User: The target is a tetracyclin repressor-like C-terminal domain-containing protein from an unclassified Streptomyces, possibly just one domain: MLRYFASREAVFLLLTADGWQDWASAVEETLKAPAGPPAVAAALAASLAERPLFCDLLAHSQLSLERGVTQEQVRAFKLTTLDAVDRISHALTVALPWLTRGQAVDVIAGTTAMAAQQWQTSNPPEALARLYAEDRLFAHVASEFTPRLARLVTLLLSGAAASRSDP
The starting design is an 80-residue minibinder: PEFMTEEELEQMVKDFLDVAEILLKNTPNEKYKREVFRRVIPLFIRVVKIEVPKDLSKEQKRLIRKFFRQMEKLKKKYIN

This is the structural model for those sequences.
Amino acid sequence: MLRYFASREAVFLLLTADGWQDWASAVEETLKAPAGPPAVAAALAASLAERPLFCDLLAHSQLSLERGVTQEQVRAFKLTTLDAVDRISHALTVALPWLTRGQAVDVIAGTTAMAAQQWQTSNPPEALARLYAEDRLFAHVASEFTPRLARLVTLLLSGAAASRSDP
Amino acid sequence: PEFMTEEELEQMVKDFLDVAEILLKNTPNEKYKREVFRRVIPLFIRVVKIEVPKDLSKEQKRLIRKFFRQMEKLKKKYIN
Repeated sequence: MLRYFASREAVFLLLTADGWQDWASAVEETLKAPAGPPAVAAALAASLAERPLFCDLLAHSQLSLERGVTQEQVRAFKLTTLDAVDRISHALTVALPWLTRGQAVDVIAGTTAMAAQQWQTSNPPEALARLYAEDRLFAHVASEFTPRLARLVTLLLSGAAASRSDP
Repeated sequence: PEFMTEEELEQMVKDFLDVAEILLKNTPNEKYKREVFRRVIPLFIRVVKIEVPKDLSKEQKRLIRKFFRQMEKLKKKYIN
């Protein structure tokens, strides 16, 4: 795994890699048999909602983490992430047999990108959280992570299902 | 090469402690702190146990004991 941790960035990169492996295990445990796209989307959303550190790292995992570490550490991180993506992709194709591996990878990329963005909206800094609590118009933003992510991933899977792209 | 220098060991432990402190200060509520440290504490303990050489100076032993005391403190507070 990662060795010779020389910086805080390397420790955060280790935590990100652990998050990917942990999420992959959760998806594999949940997605063992064919299911419909809304059920698959709900499983992805719920598994990420249960992993606040991973979501926070996805929201803040920038090129700056990779710039603060050695080339060997970046390589190990990318290999760990690719393994996790491969495991999740396989689980997705078990649950959705029509889904290609390329589409599964795109779904994972889209899901994690949307989760990172939605995480910040649902977990605002304290000042903004007070505004949300005091104004009924904004109250829904703070509570919407899981249901919004599930809806967004369902739309992504529906788009994948409708694709007529030739293999 | 494949073994950590004394300076690298000291920096590694410092960085793990710094990150634990950053997470403690910046995780917004007690529910999330419990979930965060459920992952973090076993991972940090495992990595330190793998990377730390068996033959340590007196000062290095003191630093490693400090690290494990902090991990145990966090474990008792947030995992139990």
How does it sit?

Model: Every structure and outcome here comes from computation, not measurement. Two binder helices cover a largely nonpolar target patch around F5, V11, F12, L14, L15 and L53. The binder's D15 hydrogen-bonds to the target's S7 backbone, and salt bridges flank the patch. This design is the running best.

User: What do the substitutions Y32E and R39E do?

Model: Y32 rests on the target's P52 and W119, while R39 forms salt bridges with its D18 and D22. The candidate ranks far worse, with no reliable pose. Losing an aromatic ring and facing acids with an acid could both contribute.

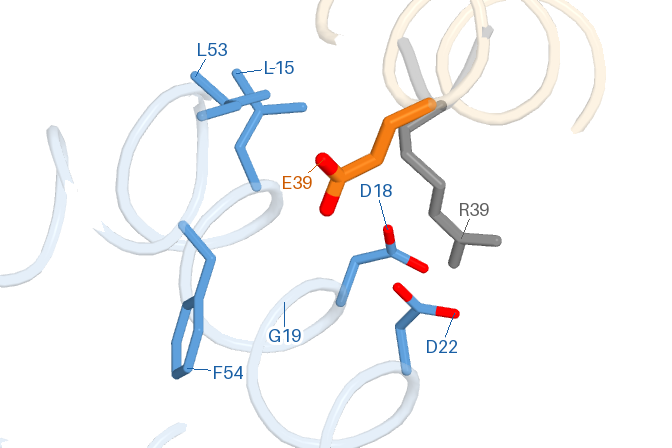
R39E laid onto the starting pose near target D18 and D22, with the old side chain gray, the new one orange and target residues blue. These views use one predicted model apiece and draw its polar contacts as dashes; the discussion ignores those that don't recur across predictions.

User: And E2L with L23D?

Model: E2 grazes the target's Y4, and L23 its F12, L15 and L53. The pair is predicted to impair binding severely, leaving the placement uncertain. A charge beside three nonpolar side chains is the likelier cause.

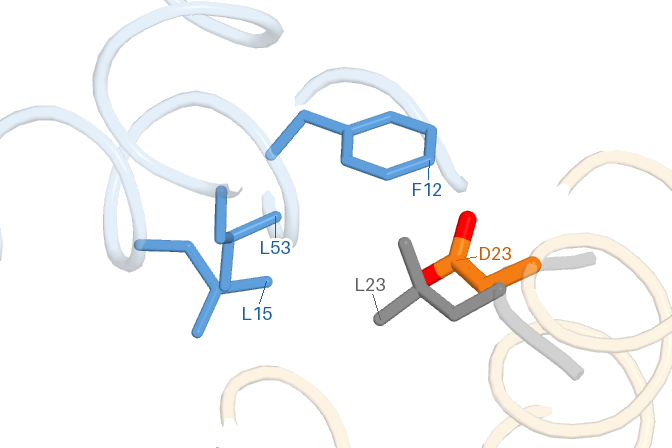
L23D beside target F12, L15 and L53.

User: What about D18S and V19A?

Model: The binder's D18 brushes the target's R8, while V19 nestles against R8, V11 and F12. This candidate is expected to hurt greatly, and no dependable pose emerges. Alanine may underfill valine's space, though losing an acid near R8 could also matter.

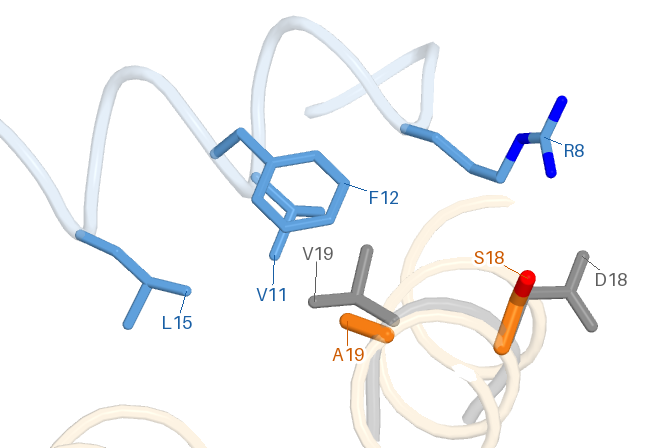
V19A and D18S laid onto the starting pose near target R8, V11 and F12.

User: How do F16D and L43P fare?

Model: F16 covers the target's F5, V11 and L14, and L43 meets its L14 and D18. Together the substitutions are computed to be highly unfavorable, with no clear docking position. Aspartate is costly to bury and proline disrupts helices, so either could be responsible.

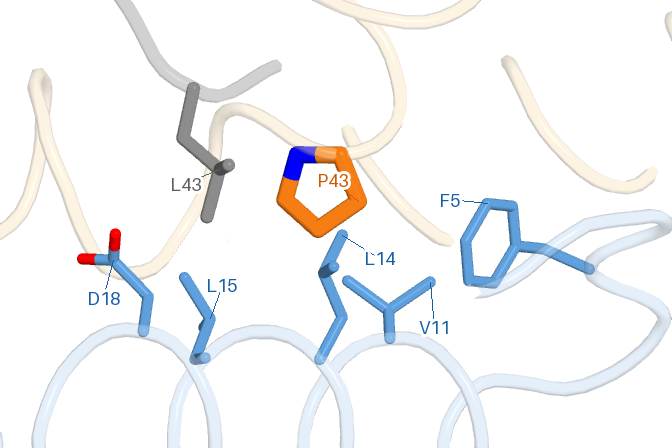
L43P laid onto the starting pose near target L14, L15 and D18.

User: And L43W with E51Q?

Model: L43 lies against the target's L14 and D18, and E51 forms a salt bridge with its R3. The candidate ranks worse. W43 contacts target L14 and L15, Q51 meets target L2, and the binder's F16 loses target L14. Crowding or the missing salt bridge may explain it.

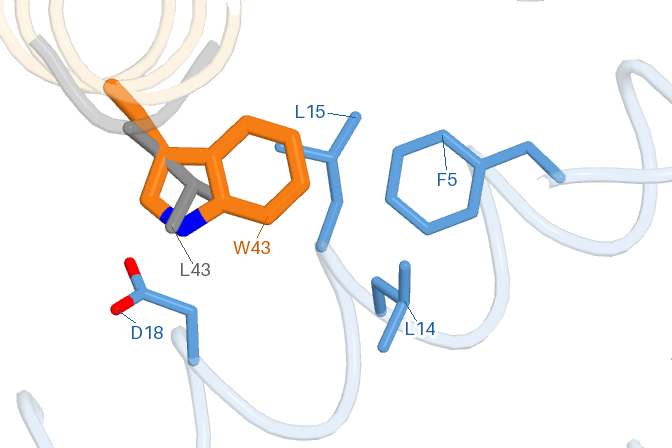
L43W beside target L14, L15 and D18.

User: What happens with P1M and E2K?

Model: Both original residues only skim the target's Y4. Predicted binding is about the same, so the running best stays. M1 finds no lasting partner and K2 grazes the target's first residue, suggesting this end contributes little.

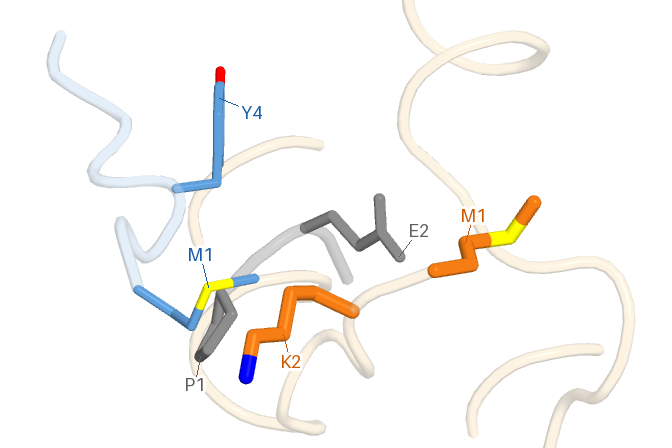
E2K and P1M near target M1 and Y4.

User: What about D18Y and E51L?

Model: The binder's D18 lightly touches the target's R8, and E51 pairs with its R3. This candidate is predicted to bind far worse and has no trustworthy pose. Removing two acids near arginines may cost electrostatic attraction.

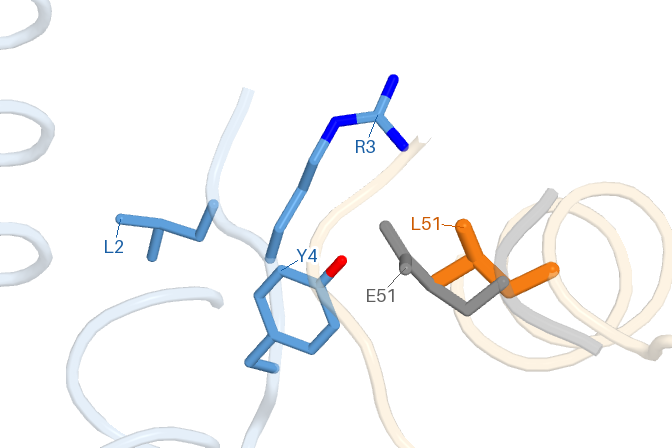
E51L laid onto the starting pose near target L2, R3 and Y4.

User: And I22E with Y32F?

Model: I22 leans on the target's R8 and F12, and Y32 on its P52 and W119. The result ranks far worse. Neither new residue keeps steady contact, the binder shifts, and its D15 loses the hydrogen bond to target S7. Glutamate may suit F12 poorly, or tyrosine's hydroxyl may matter.

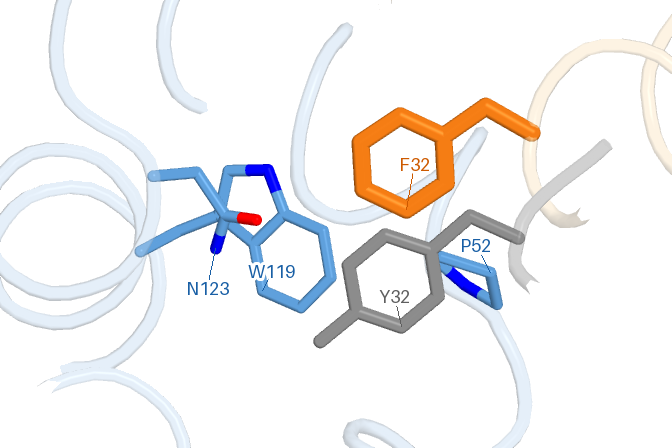
Y32F near target P52, W119 and N123.

User: How about F16L and I22Y?

Model: F16 touches the target's F5, V11 and L14, and I22 its R8 and F12. The ranking hardly moves, and the running best stands. L16 retains target F5 and V11, while Y22 keeps both partners. Either position seems to tolerate another sizable hydrophobic side chain.

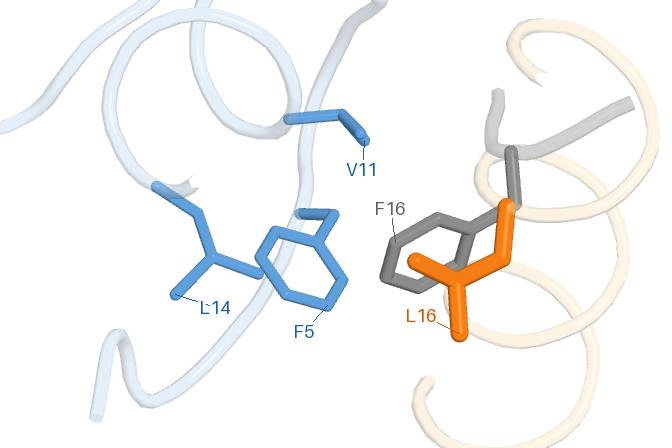
F16L beside target F5, V11 and L14.

User: What do R39E and I50L do?

Model: R39 pairs with the target's D18 and D22, whereas I50 has no regular partner. The combination is computed to be unfavorable. L50 also stays clear of the target, but E39 sits near both acids, making repulsion the probable cause.

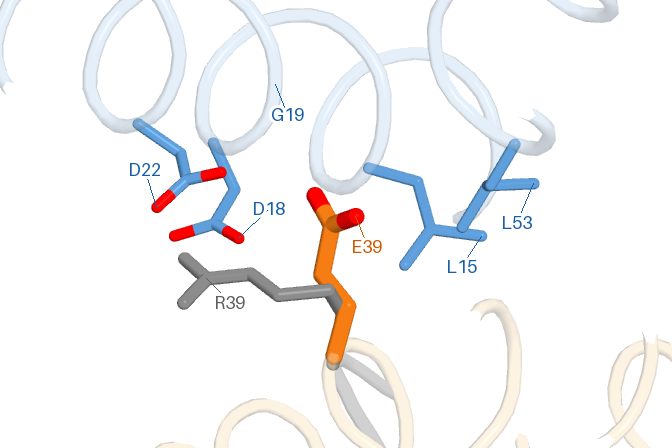
R39E near target D18 and D22.

User: And F16L with R39T?

Model: F16 sits on the target's F5, V11 and L14, and R39 bridges its D18 and D22. Binding is expected to be essentially unchanged, so neither substitution is kept. L16 again loses target L14, and T39 meets target L53. Apparently, avoiding negative charge at 39 matters more than keeping the salt bridges.

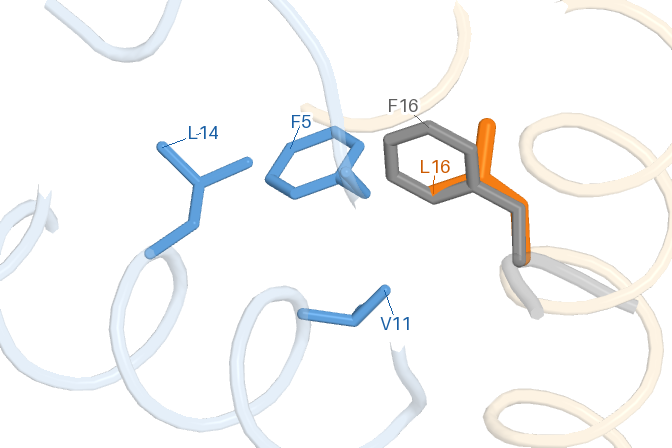
F16L against target F5, V11 and L14.

User: What about M12W and I22Y?

Model: M12 contacts the target's F5, and I22 its R8 and F12. This candidate is predicted to bind better and becomes the running best, carrying both substitutions. W12 rests on target A6, while Y22 only grazes target F12. The binder's K31 gains a salt bridge to target E50. Since I22Y appeared in a neutral pair, tryptophan's broad surface is the likelier contributor, though it isn't tested alone.

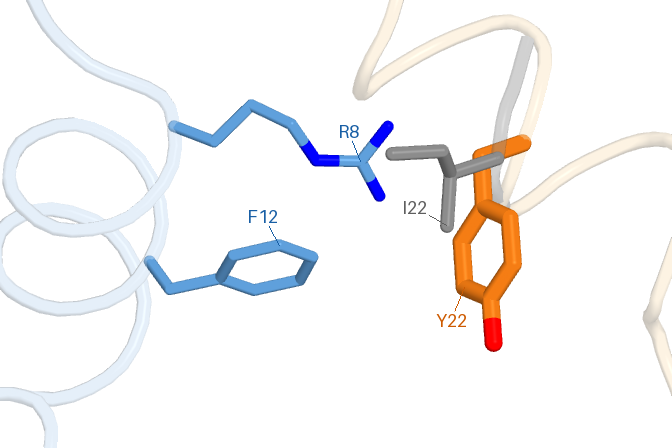
I22Y beside target R8 and F12.

User: And Y22I with K31R?

Model: Y22 brushes the target's F12, while K31 lies against its E50 and P52, with a salt bridge to E50. The pair is predicted to improve binding, and both enter the running best. The restored I22 meets target R8, and W12 extends onto target A10 and V11. R31 keeps both neighbors without the salt bridge. Better seating of the first helix might explain the gain, but neither substitution is isolated.

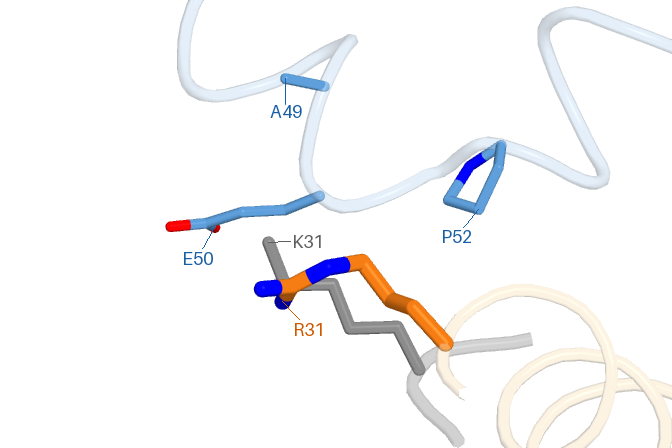
K31R near target A49, E50 and P52.

User: How do E35K and V36G fare?

Model: E35 now contacts the target's R51 and L53 and hydrogen-bonds to its L53 and F54 backbone, while V36 touches L53. The candidate ranks worse. K35 forms a salt bridge with target E50, G36 scarcely reaches L53, and the pose shifts, taking W12 off target A6, A10 and V11. The new ion pair probably cannot offset the lost hydrogen bonds and packing, and glycine may loosen the helix.

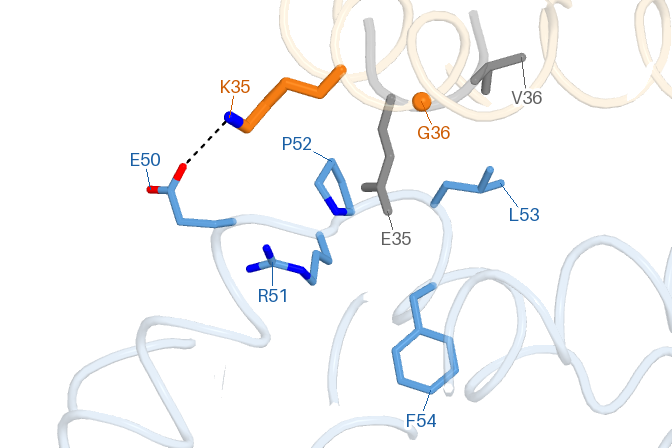
E35K and V36G near target E50, R51, L53 and F54.

User: And N26Y with V40R?

Model: N26 hydrogen-bonds to the target's D56, and V40 sits on its L15. These substitutions are expected to hurt badly, and no pose is convincing. Tyrosine may break the hydrogen bond, while arginine brings bulk and charge to a nonpolar spot.

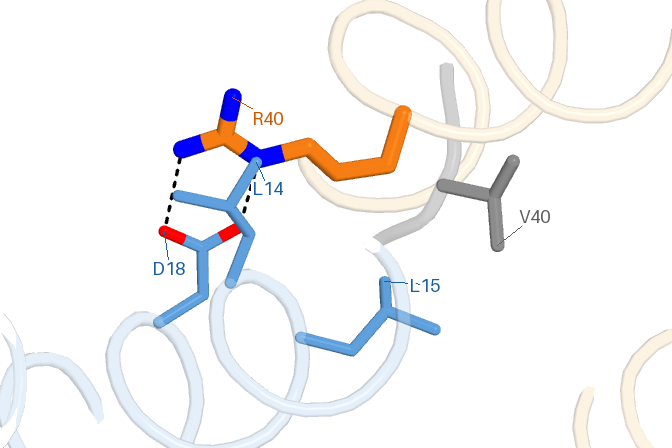
V40R near target L14, L15 and D18.

User: Which design comes out best overall?

Model: The one carrying M12W and K31R, with I22 restored. It ranks far better than the start, and its predicted interface is confident: PEFMTEEELEQWVKDFLDVAEILLKNTPNERYKREVFRRVIPLFIRVVKIEVPKDLSKEQKRLIRKFFRQMEKLKKKYIN

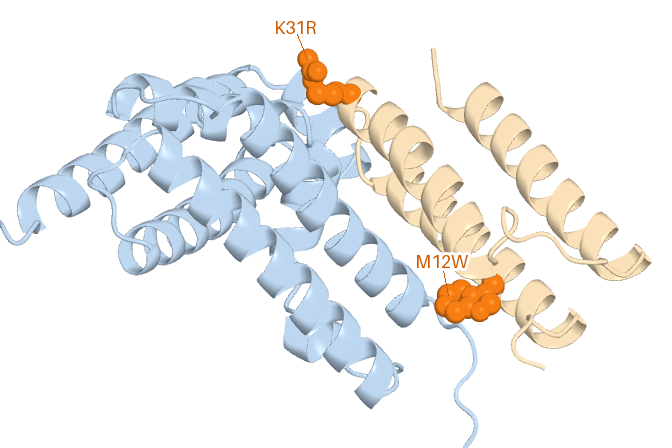
The final complex, with the target pale blue, the binder pale orange and side chains differing from the start as orange spheres.

User: What does this target want from a binder?

Model: The predictions favor a hydrophobic center, though paired substitutions leave individual roles tentative. Binder W12 covers target A6, A10, V11 and L14, with phenylalanine or leucine at 16 alongside. Binder V19, I22, L23, V36, V40 and L43 supply aliphatic packing across target R8, V11, F12, L14, L15 and L53. Binder Y32 lies on target P52 and W119.

Around that center, the favored design has hydrogen bonds from binder D15 and E35 to the target backbone, and from binder N26 and Y32 to target D56. Binder D18 pairs with target R8, and binder R31 lies by target E50. Facing the target's D18 and D22, binder position 39 accepts arginine or threonine.

The predictions argue against an acid at 39, charges in the hydrophobic center, shrinking 19 or 36, proline or tryptophan at 43, and giving up the binder's acids at 18, 35 and 51.